# Shaping a minibinder against a carboxymuconolactone decarboxylase-like protein

The target was a bacterial protein containing a carboxymuconolactone decarboxylase-like domain. Its binding site was a mostly helical surface, rich in alanine and other nonpolar residues, with a loop at one side.

Target sequence: MSETRTCNPAAPSIFTEQVAELVAIGAAIAANCEPCFKYHYDQARKLGVSDLDMRYAVDLAQKVKETPARAMLNLAERYLGKSTSETKAAADSCCVTNPETQAGHCK

Starting minibinder, 86 residues: MSSSALSPEIREELADALREALRRIGPYFPMVPDEGTFNEIIGVAAYIIYMVFARQHGLDPDEHEDEAEEISREVREEYLEEVRNS

Predicted complex (target, then binder):
């Protein structure tokens, strides 16, 4: 009677055990926890989850981790101006007189 | 404004999916000694379930991201209280 009923009776399986393991894999990536990843990878395999689906979960976790970092880099560019990677393509190769043949072309 | 695009039924389904996810994965990640790190982990996990949920429901995840974050935060706080009292 305290079969703590999940709200799964009508749900067509959005939260299946397979999805639960994919979420756990993503959490392990976020936590940088190798033992967590190995355990949930094995559990997901036992449940028939494909490597492709596990890769998708890892990619989602990575996108979540990367998005704030990229947004902060874009913010910094607005305040500080374009990064050196952009100016490097234009001006970094100053013309260099080349004694022995290497020729930095300023132009 | 937060519910303009999500129906009440979809919001409840998302909250239920998040609750289930936290109860299934929480035991694998100890909250002690670092509750802050635990909160970060379950926050990422909740976001993954939201993205899967949105895809399966044909929703635009970017359009509902703020509402999903609010739901996730409330569910995470509820879960922490539940774990602390169990």
């Amino acid at each position: 009677m305290s079969e703590t009923r999940t709200c799964n009776p009508a749900a067509p399986s959005i939260f299946t055990e397979q999805v639960a393991e994919l979420v756990a894999i993503g959490a392990a990536i976020a936590a940088n926890c190798e033992p967590c990843f190995k355990y949930h990878y094995d559990q997901a395999r036992k449940l028939g989850v494909s490597d492709l689906d596990m890769r998708y979960a890892v990619d989602l976790a990575q996108k979540v981790k990367e998005t704030p970092a990229r947004a902060m880099l874009n913010l910094a560019e607005r305040y500080l101006g374009k990064s050196t990677s952009e100016t490097k393509a234009a001006a970094d190769s100053c013309c260099v007189t080349n004694p022995e043949t290497q020729a930095g072309h300023c132009k | 404004m937060s519910s303009s695009a999500l129906s009440p039924e979809i919001r409840e389904e998302l909250a239920d999916a998040l609750r289930e996810a936290l109860r299934r994965i929480g035991p694998y990640f100890p909250m002690v000694p670092d509750e802050g790190t635990f909160n970060e982990i379950i926050g990422v996990a909740a976001y993954i379930i939201y993205m899967v949920f949105a895809r399966q429901h044909g929703l635009d995840p970017d359009e509902h991201e703020d509402e999903a974050e609010e739901i996730s935060r409330e569910v995470r706080e509820e879960y922490l209280e539940e774990v602390r009292n169990s």

At the start, the binder's first helix touched target F15, A20, V23 and A24, and the following loop reached target A27, A28 and C36. Its second helix ran across the site, from target A31 to I14. All structures and binding effects described here were computed, not measured.

## The face of the second helix

With V44N, the first candidate was expected to bind less tightly than the starting design. Binder V44 had rested against target A30 and V64, and the asparagine version could not be placed reliably on the target. An amide is costly to bury without hydrogen-bond partners, and it may have fitted this small space poorly. Valine stayed.

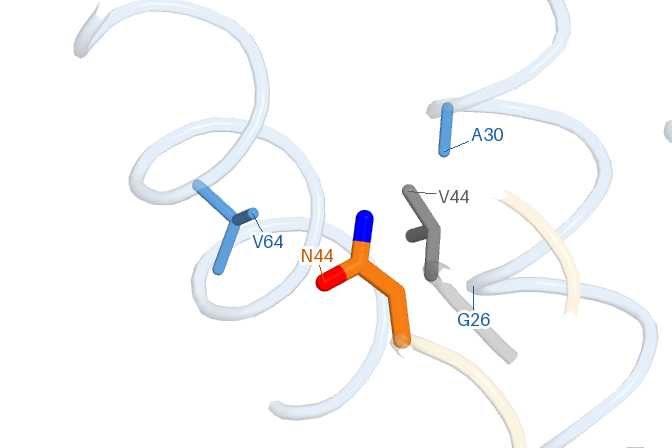
V44N beside target G26, A30 and V64, with the old side chain gray, the new one orange and target residues blue. Here and below, any dashes link polar atoms that lie close in one sampled model; the description keeps to bonds found in a majority of the models.

For I48H, the predicted effect on binding was negative. Binder I48 sat in the middle of the interface, among target V23, G26, L60 and A61. Histidine gave no dependable binding arrangement, plausibly because a flat, polar ring is a poor substitute for a branched hydrocarbon in such surroundings. Isoleucine was kept.

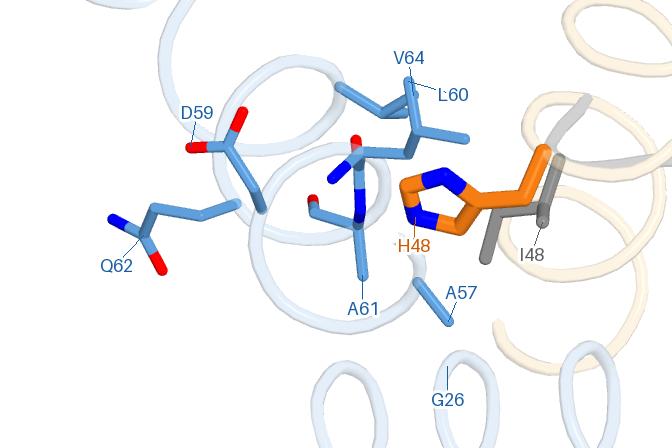
I48H laid onto the earlier design's pose, near target G26, A57, L60 and A61.

With V52K and F53H together, the modelled binder appeared to hold the target less tightly. Binder V52 had only grazed target I14 and V19, while F53 leaned on I14. The pair left the binder's position uncertain and was dropped. Both changes brought polarity to a greasy patch, so either could have been responsible.

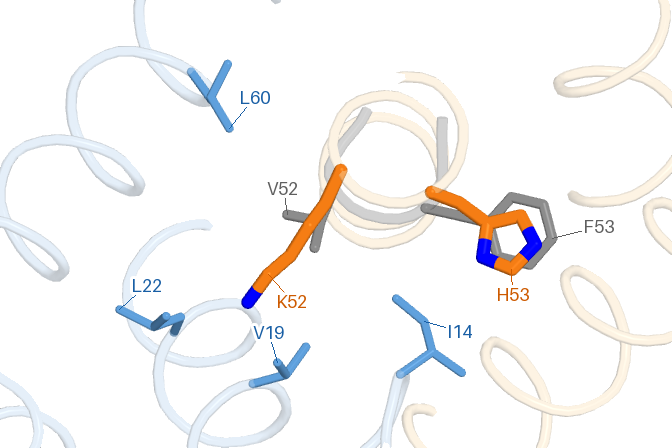
V52K and F53H laid onto the earlier design's pose, with target I14, V19, L22 and L60.

Swapping in I41A and R55F was predicted to make a weaker binder. Binder I41 had covered target A27 and A31, and R55 had both lain against target Y56 and hydrogen-bonded to it. Alanine offers less surface, and phenylalanine cannot make that bond, but no trustworthy complex emerged and the two effects could not be separated. The starting design remained the running best.

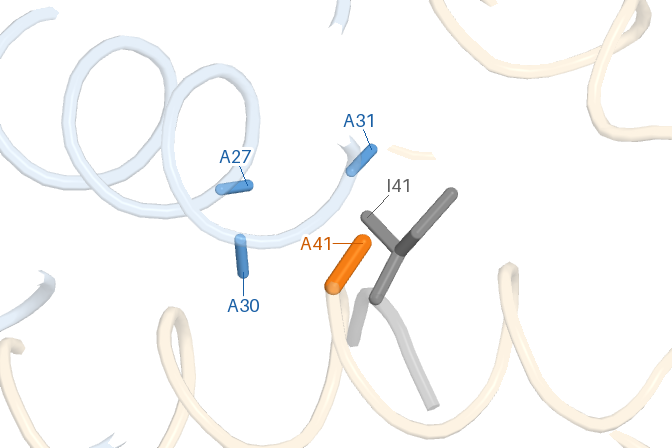
I41A beside target A27, A30 and A31.

## The binder's loop and the target's loop

Taken alone, F29Y looked likely in the predictions to bind more tightly than the running best. In the binder's loop, F29 had touched target A27, A28 and C36, whereas tyrosine settled against A27 and A31. Elsewhere, binder M51 gained contact with target Y56, and binder Y28 lost target H40. Tyrosine preserved a broad ring for covering alanines, and its hydroxyl may have favored the shifted position. F29Y was carried forward.

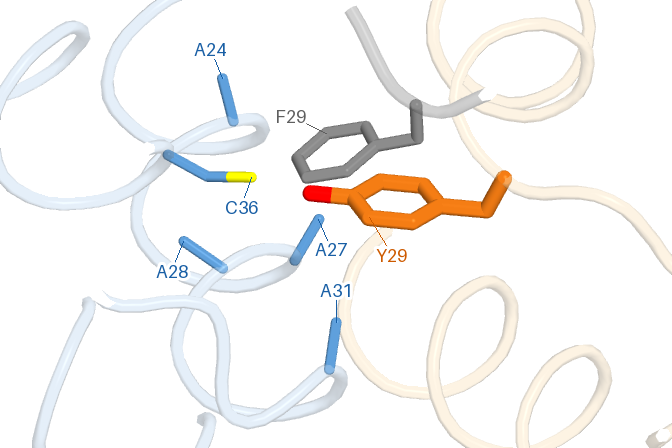
F29Y among target A24, A27, A28, A31 and C36.

With V52R, the binder was expected to bind far less tightly. In the running best, V52 on the second helix lay against target V19; with arginine, no convincing complex formed. A long, charged side chain was probably hard to accommodate beside that nonpolar residue, and the change was discarded.

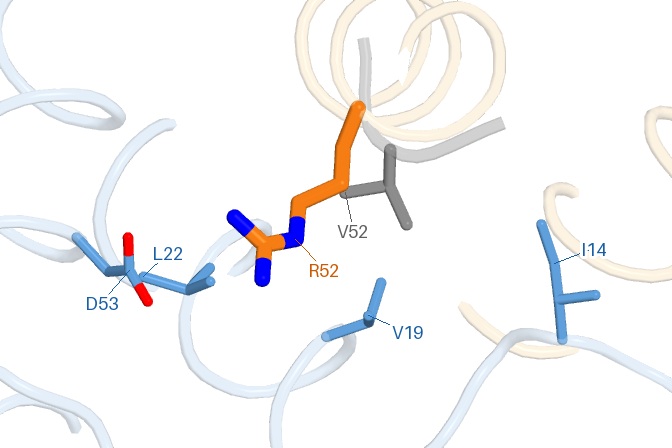
V52R near target I14, V19, L22 and D53.

The computed binding outlook for A21L was strongly negative. Binder A21, on the first helix, sat against the ring of target F15, and the leucine version had no well-defined placement. The extra bulk may have crowded the ring in this version of the interface, so alanine stayed.

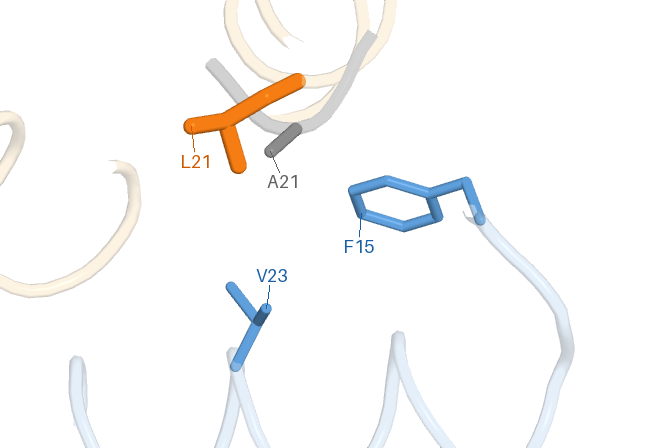
A21L beside target F15 and V23.

With Y29N, the modelled binder appeared to bind much less tightly. Tyrosine had covered target A27 and A31, but asparagine made no lasting contact. The losses spread to the second helix, where binder I41 let go of target A30 and A31, and binder V44 of target A30. This suggested that the loop's ring also helped seat the neighboring helix. Y29 was retained.

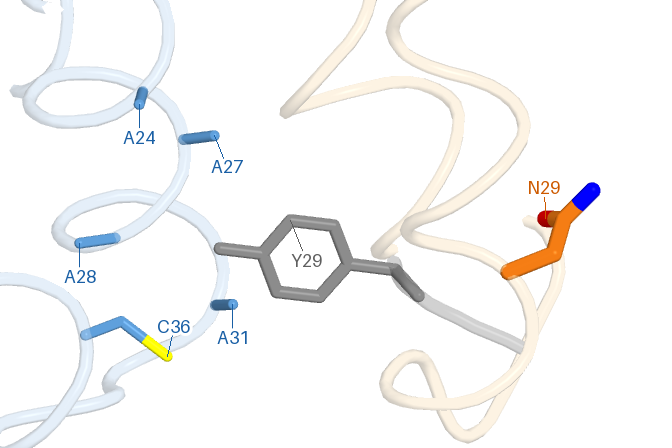
Y29N with target A24, A27, A28, A31 and C36.

## Along the two helices

Swapping in E40N and V44S was predicted to make a stronger binder. Binder E40 had rested on target K65, while N40 only brushed A30, V64, K65 and P68. Binder V44 had by now been touching target G26, A30, A61 and V64, and serine kept the latter two. Target A31 gained binder T37 as a partner and lost Y29 and I41.

A smaller residue at 44 may have let the helix settle more comfortably, but neither change was tested alone. The pair became part of the running best.

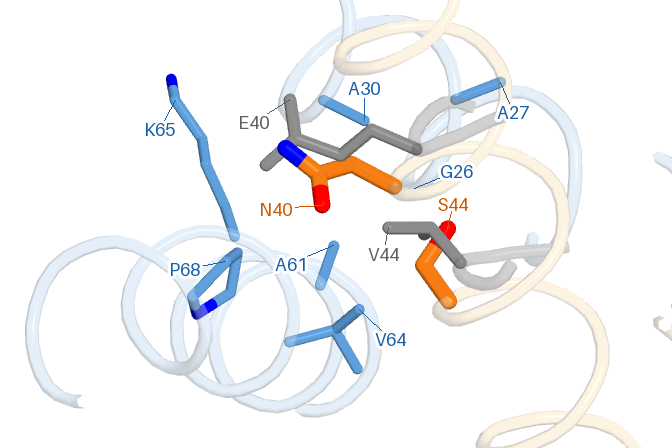
E40N and V44S near target G26, A30, A61, V64, K65 and P68.

Tried alone on this new background, A21L was predicted to bind about as tightly as the running best. Leucine met target F15 just as alanine had, and binder Y47 gained a hydrogen bond to target K63. The contacts did not explain why a previously damaging change was now tolerated, but its effect evidently depended on the rest of the binder. It was not adopted.

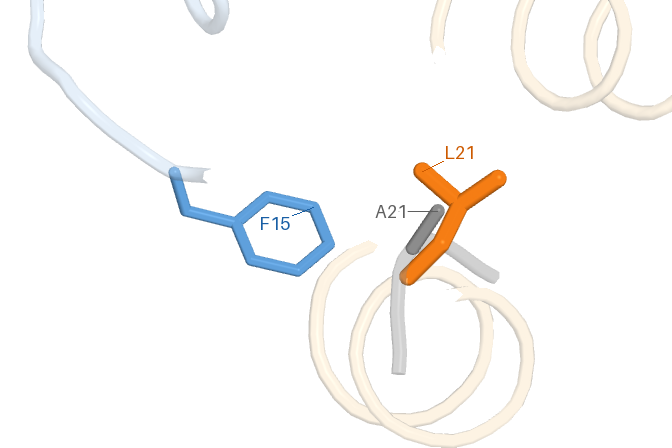
A21L beside target F15.

With Y47H and V52P, the binder was expected to bind far less tightly. Binder Y47 had spanned target L60 and V64, whereas histidine reached only V64. Binder V52 had pressed on target I14 and V19, whereas proline just skimmed I14. Binder M51 also lost target L60, although Y29 regained target A31. Proline tends to disrupt a helix and histidine covered less surface, so both were plausible causes. Neither was kept.

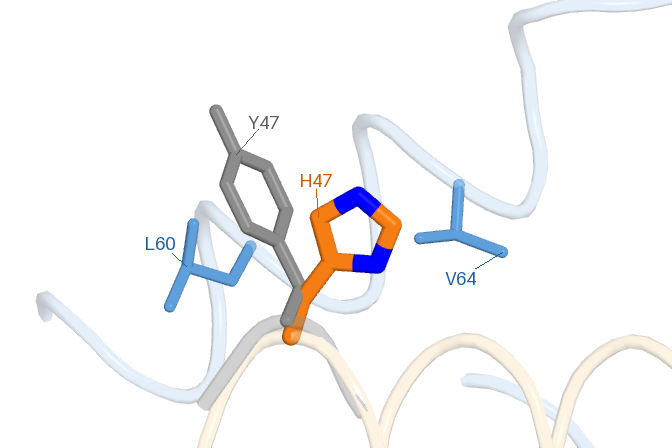
Y47H beside target L60 and V64.

## Facing the target's alanine-rich helix

For S44F, the predicted effect on binding was sharply negative. Binder S44 fitted against target A61 and V64, and phenylalanine left the complex unresolved. The helices probably approached too closely here to admit a ring, so serine stayed.

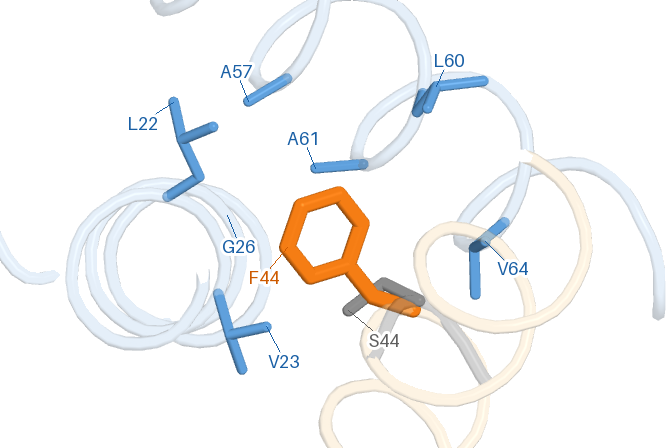
S44F among target V23, G26, L60, A61 and V64.

With N40R, the binder appeared in the predictions to bind less tightly. Where asparagine had made only glancing contacts, arginine lay along target K65 and hydrogen-bonded to the backbone of target A30. Placing a positive charge beside a lysine may have cost more than those contacts returned. N40 was retained.

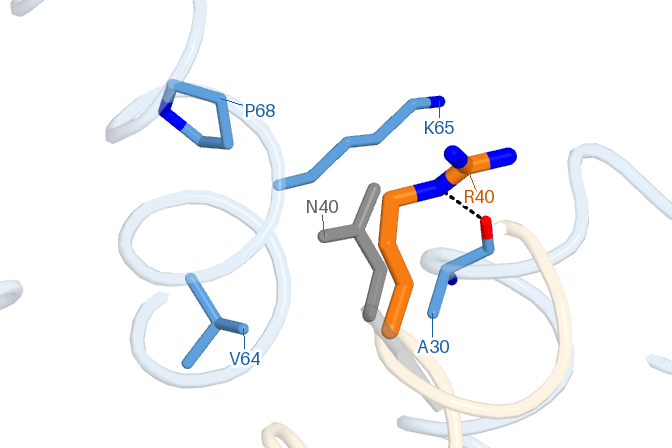
N40R near target A30, V64, K65 and P68.

Swapping in Y29W and I41A gave a binder computed to be weaker. The ring at binder position 29 moved from target A27 to A31, while alanine at 41 kept isoleucine's contact with A27. The larger ring may have sat less well, or alanine may have left a gap; this candidate could not distinguish the two. Both were set aside.

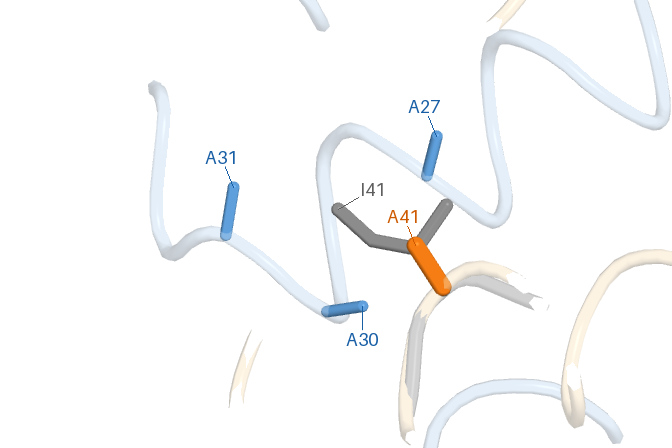
I41A with target A27, A30 and A31.

On its own, I41V looked likely in the predictions to bind more tightly than the running best. Valine still touched target A27, binder Y29 recovered target A31, and binder S44 formed a hydrogen bond to the backbone of target G26. Trimming one carbon may have let the helices draw closer while preserving a branched, nonpolar contact. I41V was carried forward.

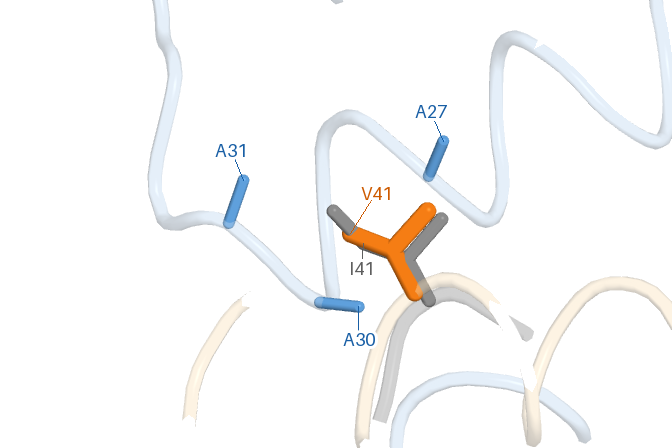
I41V with target A27, A30 and A31.

## The first helix and the flanks of the site

With A21V and I25Y, the binder was expected to bind far less tightly. Valine at 21 kept the contact with target F15. Binder I25 had scarcely reached target A24 and A27, whereas tyrosine lay against V23, A24 and A27 and hydrogen-bonded to the backbone of A24. Binder V41 and V52 also gained contacts with target A30 and I14, respectively.

However, binder Y29 lost target A27 and A31, and binder A17 lost target I14. The new tyrosine may have displaced the loop's ring, though a contribution from A21V could not be excluded. The pair was dropped.

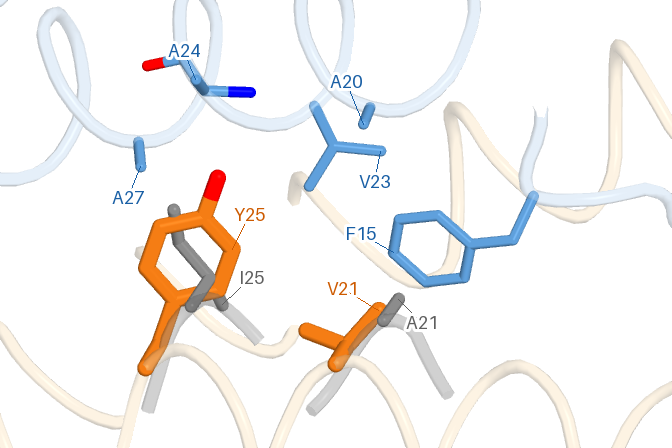
A21V and I25Y near target F15, A20, V23, A24 and A27.

The computed binding outlook for T37Q was roughly neutral. On the binder's second helix, threonine and glutamine both rested on target A31. This edge position seemed to have room for either polar side chain, and T37 stayed.

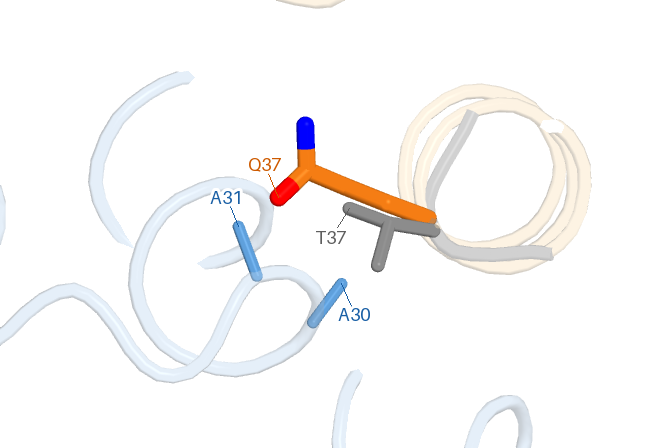
T37Q beside target A30 and A31.

With R24E, the modelled binder appeared to bind about as tightly as before. Both side chains reached from the first helix to target F15, suggesting that their hydrocarbon stems mattered more than their opposite charges. The hydrogen bond from binder S44 to target G26 disappeared with no clear net penalty. The running best kept R24.

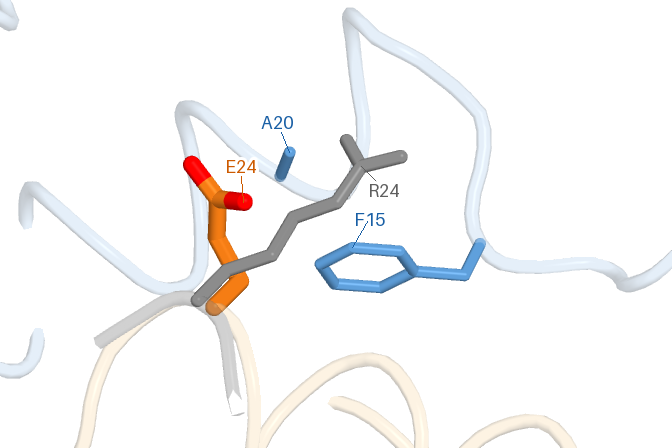
R24E beside target F15 and A20.

Swapping in V52R, now on the updated running best, was predicted to leave a much weaker binder. Valine made only light contact with target I14 and V19, yet arginine again prevented a reliable placement. Light contact apparently did not mean room for a large, charged group, and valine stayed.

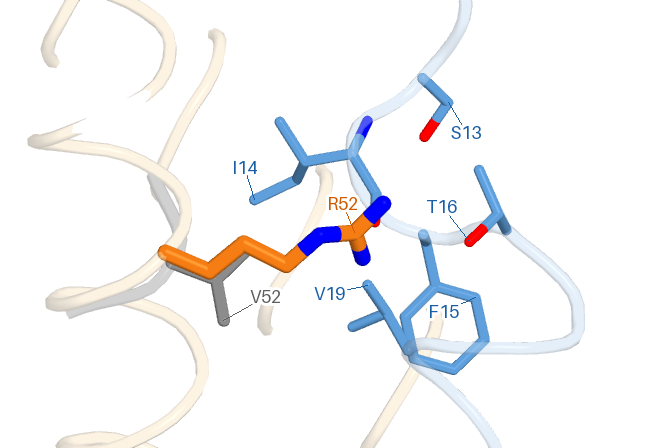
V52R laid onto the earlier design's pose, near target S13, I14, F15, T16 and V19.

## What this surface asked of a binder

The best design overall carried F29Y, E40N, I41V and V44S. It was predicted to bind far better than the start, with a confidently modelled interface.

Final sequence: MSSSALSPEIREELADALREALRRIGPYYPMVPDEGTFNNVIGSAAYIIYMVFARQHGLDPDEHEDEAEEISREVREEYLEEVRNS

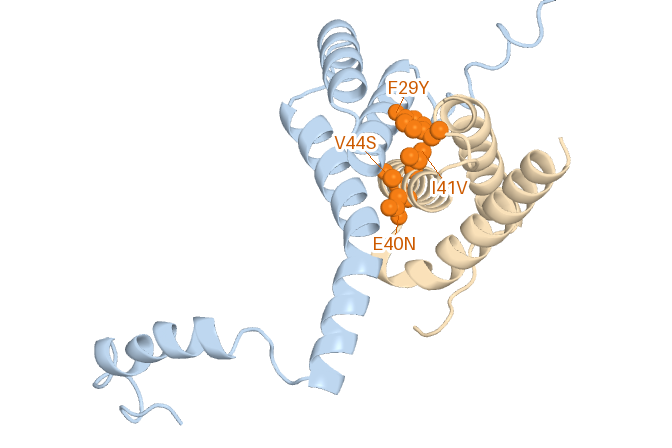
The final complex, with the target pale blue, the binder pale orange and side chains that differ from the start as orange spheres.

The predictions favored a nonpolar core on the second helix. Binder I48 sat among target L22, V23, A57 and L60, I49 met target F15 and V23, and Y47 and M51 together covered target Y56, L60, K63 and V64. At the target's loop, binder A17, F53 and Q56 surrounded I14, while binder E20, A21 and R24 lined F15. Several of these positions were never varied, so their roles rested on the modelled contacts alone.

Against the target's alanine-rich helix, the predictions favored an aromatic ring at binder 29, with tyrosine the best tried, and compact residues nearby: valine at 41, and serine at 44 paired with asparagine at 40. Binder positions 24 and 37 each tolerated another polar side chain, while alanine was the safer choice at 21.

They disfavored histidine at binder 48, asparagine at 29 or 44, a bulky ring at 44, and arginine at 40 beside target K65. Every candidate that replaced binder V52, whether with a positive charge or with proline, fared worse. New hydrogen bonds did not guarantee a predicted gain, and close fit between modestly sized side chains seemed to count for more.